# Binding a MOSC domain at its loops and helix

A loop phenylalanine, its aromatic ring close to charged neighbours, is the most distinctive residue of this site on an archaeal MOSC domain-containing protein. A helical minibinder of 86 residues was mutated against it. All structures and effects on binding came from computer modelling, not from experiment.

Target sequence: MKDMQGSIVGLFASPTGGVPKRFVEHLQVTFNGCIGDRQNDRKHHGGPSRAVCLLTSDVLEELRAEGHPIEGGTTGENMLIAGIPRTLLDVGAVIKTKDVTLRITSDAPPCKTIKASFVDGRFKSLSHKREAQTTRWYAEVLKEGTLHTNEAIHIEPIN

Starting binder: MSEEEKQKIAKKYQKITAALVKLKRELQKDPKNSLKTLKELKKGFKEINKEFYEKIIKENSYLEYLAKSMERLFKEIEKLFKEKNK

The predicted pose of the binder on its target:
Amino acid sequence: MKDMQGSIVGLFASPTGGVPKRFVEHLQVTFNGCIGDRQNDRKHHGGPSRAVCLLTSDVLEELRAEGHPIEGGTTGENMLIAGIPRTLLDVGAVIKTKDVTLRITSDAPPCKTIKASFVDGRFKSLSHKREAQTTRWYAEVLKEGTLHTNEAIHIEPIN
Amino acid sequence: MSEEEKQKIAKKYQKITAALVKLKRELQKDPKNSLKTLKELKKGFKEINKEFYEKIIKENSYLEYLAKSMERLFKEIEKLFKEKNK
């Protein structure tokens, strides 16, 4: 299967934890997480298998079209990407930049920390369970490095 | 300094985006006041861009994404007004 190419629209981190995460122009990524970013619920949102949280811009736009007042970083993602069909993102997919390699390990189920960004607190609208591929994704880090905004990404889907 | 200004611009855009999203939900309920609000939000958006677009927003890919996303949202809502409010 040919690689798909997209780009990093935005990068986000919160040194104190929680949401919204602030945009940053670059983000250093380690096997254990993003430098400058703190996860408030480490049992469910941190650790090496959940080192980076990703969202696609089309999912973000779709949820805004449904009336949710969300922006990049308000759902707790570290990485907002564009140009990749959401159907190519699933567990096992590999995402590569010049310096960083990530592998998707799971969908990121919604939790109450993102509630304020949704109309009437209906944060479960961002859920793989409710609608497949309308979700954030957790990824583990296979190669550490620094991510940059507007940087090209390449995806190697499963199989 | 320059970083804090970029964060302030993003925050101003986010406030407008949140207001536009709310406006879209409430469009049918109060069309006259919704149109007034839409015009005010568009004026605010244009003022941010007049002051910052060439110096800051254009040079930051995320801020430029936010600006373009708001342009699409304005167009969508304006289209809804044309089709629903006669």

The binder lay against the target with helices 1 and 3. Each variant was made from, and compared with, the best design up to that point, called the working design. Mutations always refer to the binder.

## The region around target F23 and N150

The first variant combined Q7K, K24M, S61D and K75E. Binder Q7 had touched target R22 and F23, K24 had hydrogen-bonded to the backbone of target A65, and S61 had rested against target N150; K75 had no consistent partner. Predicted binding was far weaker, and the set was discarded. No reliable pose emerged, and no single mutation could be blamed.

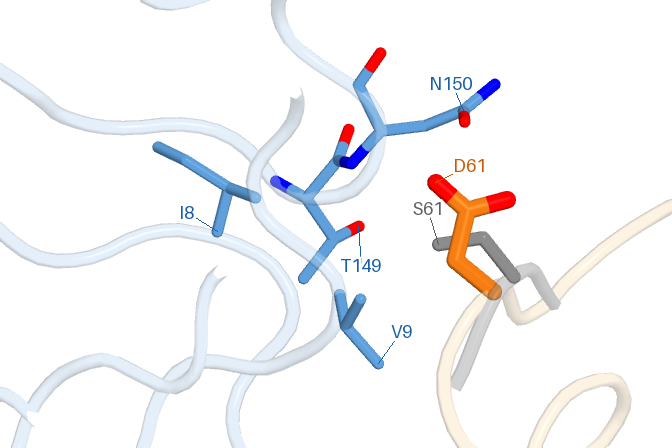
S61D, overlaid on the earlier pose near target V9, T149 and N150, with the old side chain gray, the new one orange and target residues blue. These views use one predicted model apiece and draw its polar contacts as dashes; the text goes by what most predictions agree on, which may be fewer bonds.

E3D shortened an acid in helix 1 that sat near the like-charged target E25. Predicted binding stayed about level. The aspartate formed a salt bridge with target R22, apparently to little benefit, and was not kept.

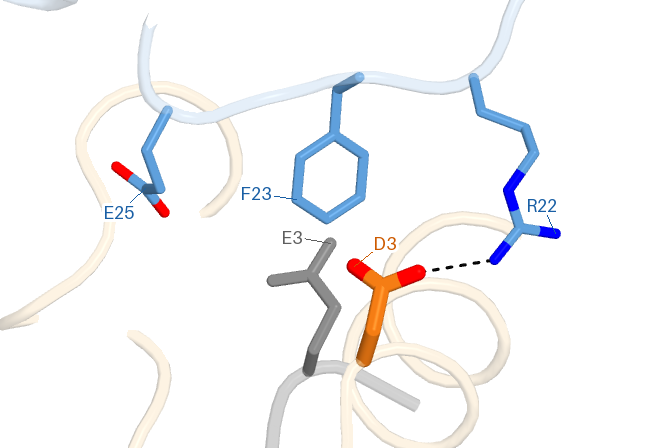
E3D beside target R22, F23 and E25.

S61A removed the hydroxyl from the helix 3 residue touching target N150. It was predicted to be harmless, though not retained. Alanine made the same contact, suggesting that a small side chain sufficed in this design.

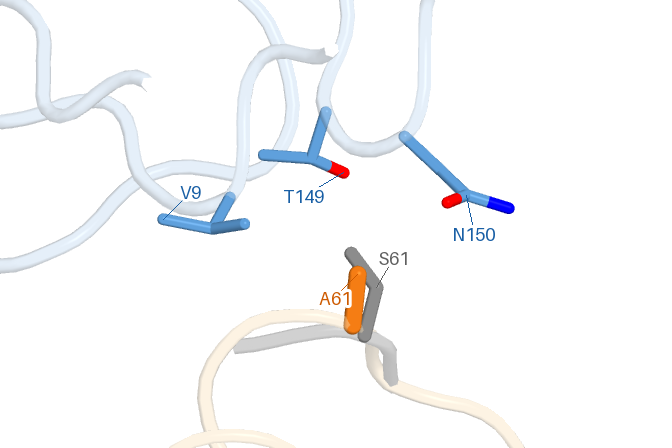
S61A near target V9, T149 and N150.

E4D shortened the glutamate paired with target R22. The modelled complex was about as stable as before, and E4 stayed. The aspartate lost the salt bridge, so that pairing probably contributed little.

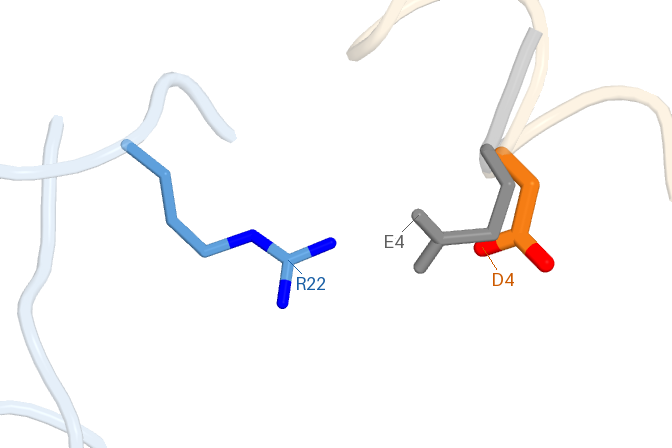
E4D and target R22.

L63E placed an acid where a helix 3 leucine had leaned on target F23. This was predicted to destabilize the complex severely and was rejected. No dependable pose remained, plausibly because a carboxylate is costly to strip of water beside an aromatic ring.

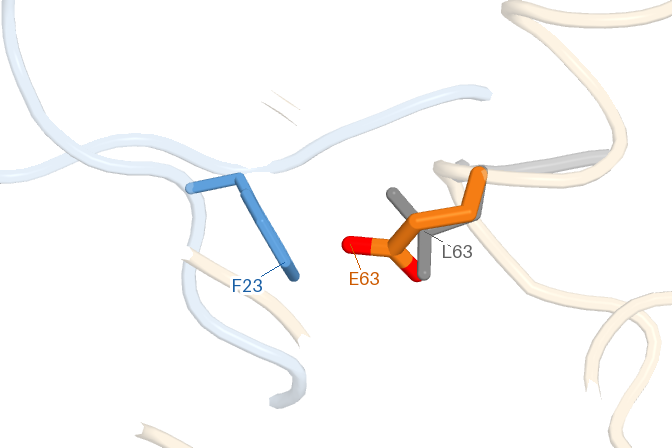
L63E, overlaid on the earlier pose next to target F23.

N60D altered the loop residue that hydrogen-bonded to target E25. It too was dropped, as predicted binding fell sharply. The binder could not be placed with confidence; an aspartate would lack the amide's donor group and would likely repel the glutamate.

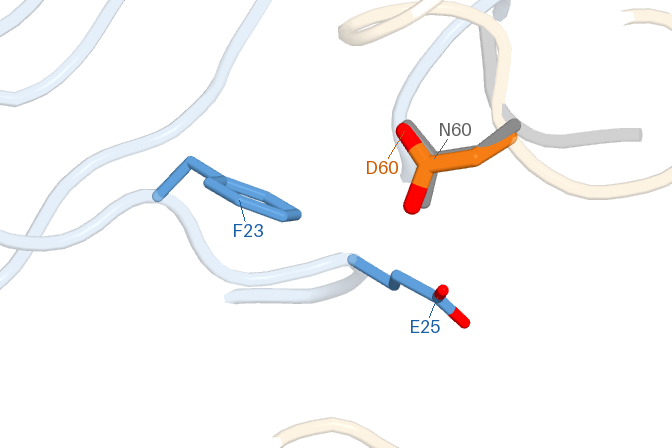
N60D, overlaid on the earlier pose by target F23 and E25.

K6P, V21T, R25Y and Y62D came together. Binder K6 had contacted target F23 and E25, V21 target G67 and P69, and R25 target G67 and V119. Binder Y62 had nestled among target V9, G10, F12, F23 and G72. The combination was predicted to be very harmful and was abandoned. It gave no credible pose. Charging the tyrosine's largely nonpolar site and putting proline in a helix were both plausible causes, but neither was isolated.

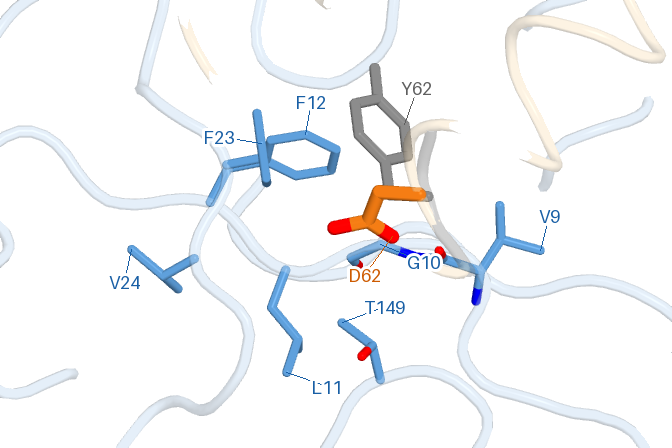
Y62D, overlaid on the earlier pose among target V9, G10, F12 and F23.

## The surface from target R64 to E71

L66Q replaced a helix 3 leucine that only grazed target E71. It was predicted to boost binding and entered the working design. The glutamine also made only marginal contact, while binder Y62 lost touch with target V9. An amide may suit an acidic neighbour better than leucine does, but the contacts did not explain the gain.

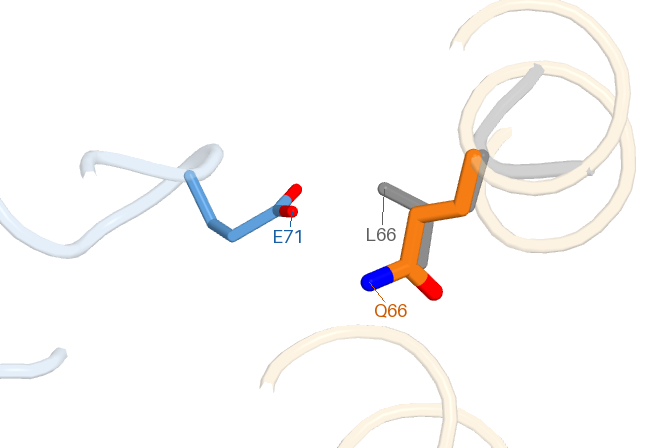
L66Q near target E71.

T17S took a methyl group from a helix 1 threonine that lay against target R64 and E71 and hydrogen-bonded to the latter. Predicted binding was stronger, and the serine was carried forward. It hydrogen-bonded to both target residues, although binder R72 lost its salt bridge to target E61. Without the methyl, the hydroxyl probably fitted more easily between the two charges.

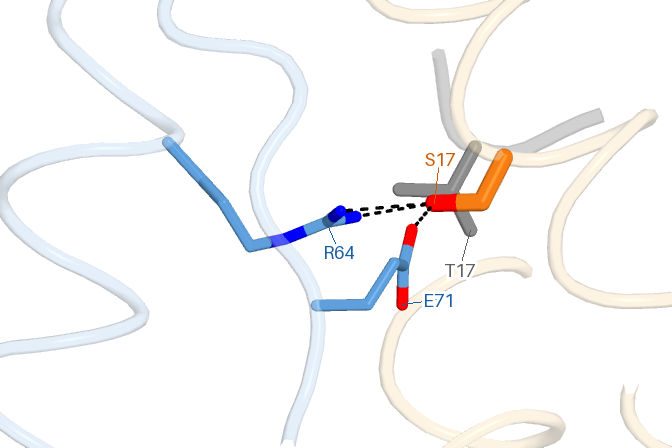
T17S with target R64 and E71.

V21F enlarged a helix 1 residue that by then rested on target G67, H68 and P69. The mutation was predicted to stabilize the complex and was adopted. The ring kept those contacts and reached target R64, and this wider nonpolar cover may have accounted for the gain. Elsewhere, binder S61 gained a hydrogen bond to the backbone of target I8, while binder Q7 and A10 stopped packing against target F23.

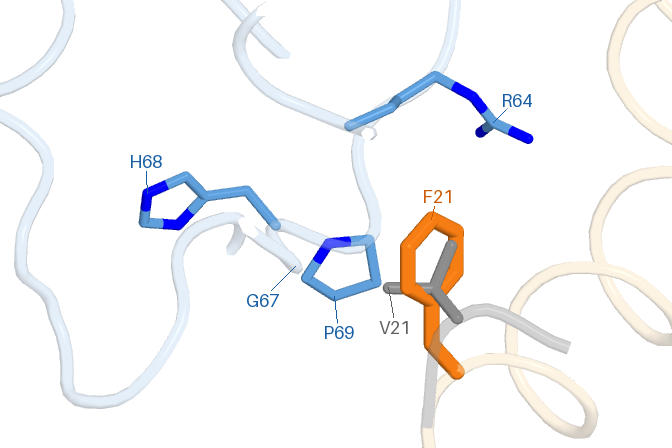
V21F against target R64, G67, H68 and P69.

## Where helices 1 and 3 meet the target

The next variant carried E3D, Q14I, F21Y and Y65K. Binder E3 had touched target V24 and E25, Q14 target E71, and F21 the patch just described. Binder Y65 had covered target V9, S57, L60 and L80 and hydrogen-bonded to target E61. Predicted binding was weaker, so the working design stood. The binder took a different pose: I14 met target V9, F12 and F23, Y21 moved to target V9, A82 and G83, D3 paired with target R22, and K65 merely brushed target N150. Losing the ring at position 65 may have encouraged the shift, though the mutations could not be separated.

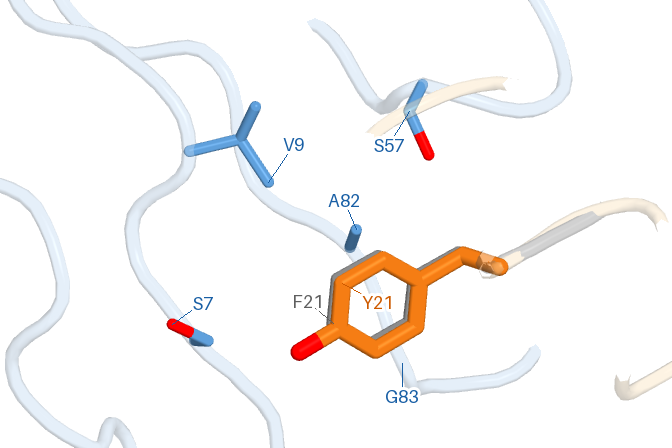
F21Y near target V9, A82 and G83, with the old binder overlaid on the new pose.

E3K, A18K, F21P and Y65W revisited positions 3, 21 and 65, with the same starting contacts, and added an alanine that had no regular partner. Together they were predicted to be helpful, and all were kept. Binder W65 lay across target V9, S57, L60 and E61, and P21 preserved the phenylalanine's contacts. The backbone of binder K18 hydrogen-bonded to target E71, while K3 made no lasting contact. New hydrogen bonds also joined binder S17 to target R64 and binder K24 to target A65, whereas binder K6 left target E25. Helix 1 may have settled closer to the target's helix, but no one mutation could be credited.

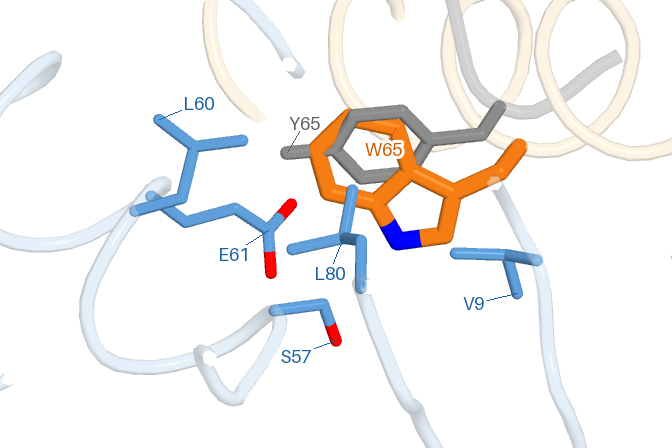
Y65W near target V9, S57, L60, E61 and L80.

## Helix 1, its leading loop and the tyrosine pocket

S17V removed the hydroxyl that bonded to target R64 and E71. It was predicted to diminish binding and was set aside. Valine kept only the backbone hydrogen bond to target R64, and binder K18 lost its bond to target E71. A branched, nonpolar group seemed ill suited to this charged pair.

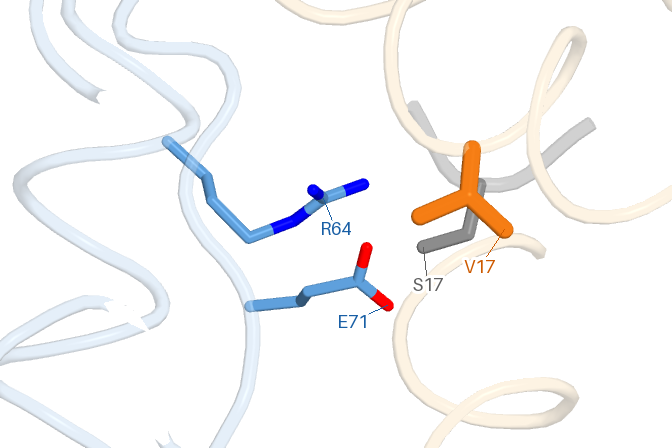
S17V with target R64 and E71.

S2T changed a residue in the binder's N-terminal loop that had no persistent target contact. It was neutral for predicted binding and was not adopted. Threonine likewise stayed clear of the target.

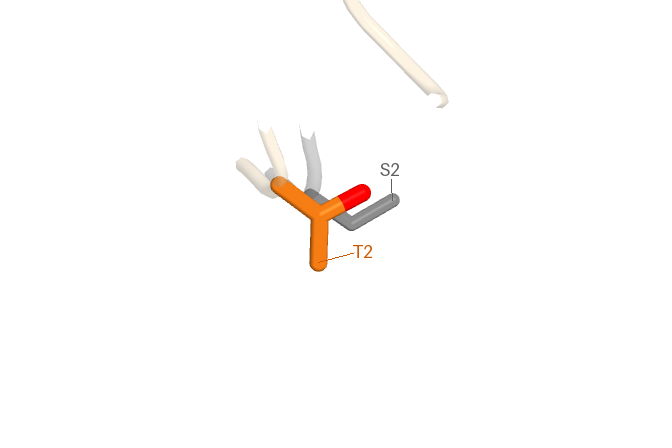
S2T, with no target residue near enough to be drawn.

S17T restored the original threonine in place of the serine bridging target R64 and E71. Predicted binding was much weaker, and serine remained. Threonine bonded to target E71 but not R64, and binder K18 again lost its backbone bond. Both substitutes branch next to the backbone, which probably hindered close approach, although the contacts did not show why threonine fared worse than valine.

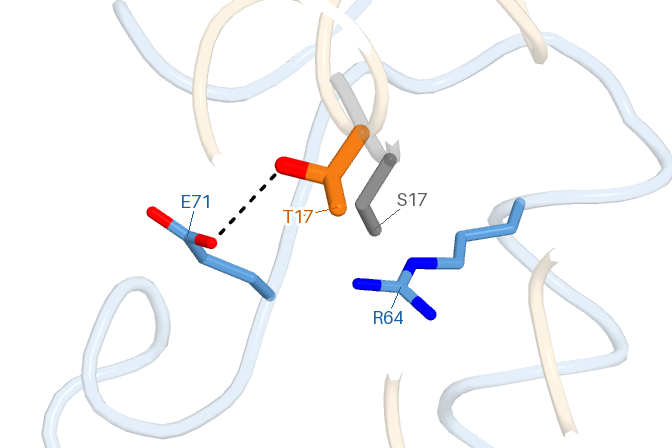
S17T beside target R64 and E71.

P21G removed the ring lying on target R64, G67, H68 and P69. The change was predicted to destabilize the complex and was not kept. Glycine scarcely reached target G67, and the bonds from binder S17 to target R64 and from binder K18 to target E71 disappeared. Renewed contacts of binder K6 and Q7 with target F23 did not compensate. Position 21 apparently needed enough nonpolar surface to seat this part of the helix.

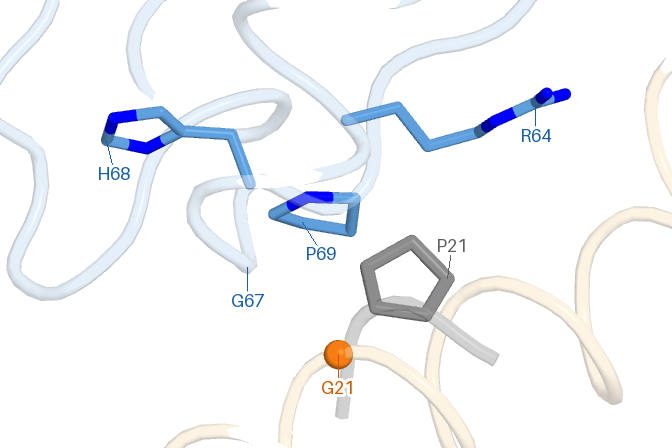
P21G near target R64, G67, H68 and P69.

K24L, N60D, Y62L and R72P were introduced together. Binder K24 had bonded to target A65, N60 had touched target F23, and R72 had regained its salt bridge with target E61. Binder Y62 had filled the pocket of target F12, F23, G72 and L80. The variant was predicted to diminish binding drastically and was rejected. No trustworthy pose was found. N60D had been very damaging alone in an earlier design and might have sufficed, leaving the other mutations' effects unresolved.

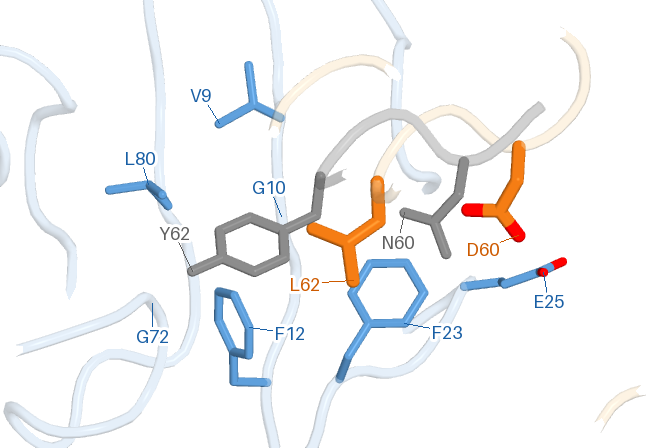
Y62L and N60D, overlaid on the earlier pose near target F12, F23, E25, G72 and L80.

## What the target asks of a binder

The best design carried E3K, T17S, A18K, V21P, Y65W and L66Q. Its interface was modelled with confidence, and its predicted binding was far stronger than that of the start.

Final binder: MSKEEKQKIAKKYQKISKALPKLKRELQKDPKNSLKTLKELKKGFKEINKEFYEKIIKENSYLEWQAKSMERLFKEIEKLFKEKNK

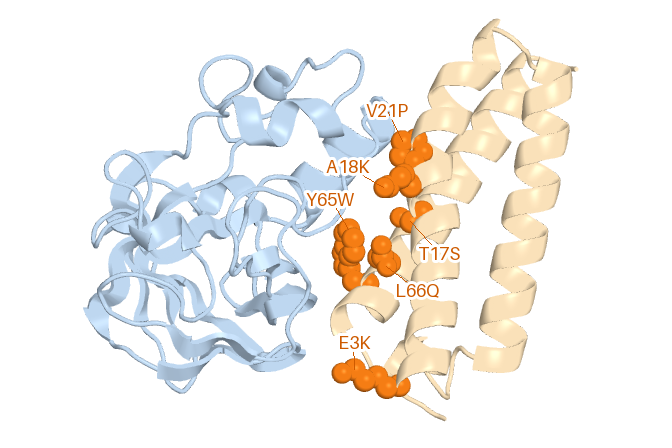
The final complex, with the target pale blue, the binder pale orange and side chains that differ from the start as orange spheres.

On helix 1, the predictions favor serine at position 17, small and polar enough to bridge target R64 and E71, and a nonpolar ring such as proline or phenylalanine at 21, covering target R64 and G67 to P69. Binder K24 and R25 added hydrogen bonds to the backbone of target A65 and G67, though neither was varied alone.

On helix 3, the favored designs kept a small residue at 61, tyrosine at 62 in the pocket by target F12 and F23, and a large aromatic at 65 over target V9 and L60; the evidence for both aromatics came only from contacts and combined mutations. Glutamine was preferred to leucine at 66 and ultimately hydrogen-bonded to target E71, while binder S69 and R72 engaged target E61.

The predictions argue against acids at 60 and 63, near target F23 and E25, against branched side chains at 17, and against glycine at 21. Conservative changes at binder positions 2 to 4 made little predicted difference.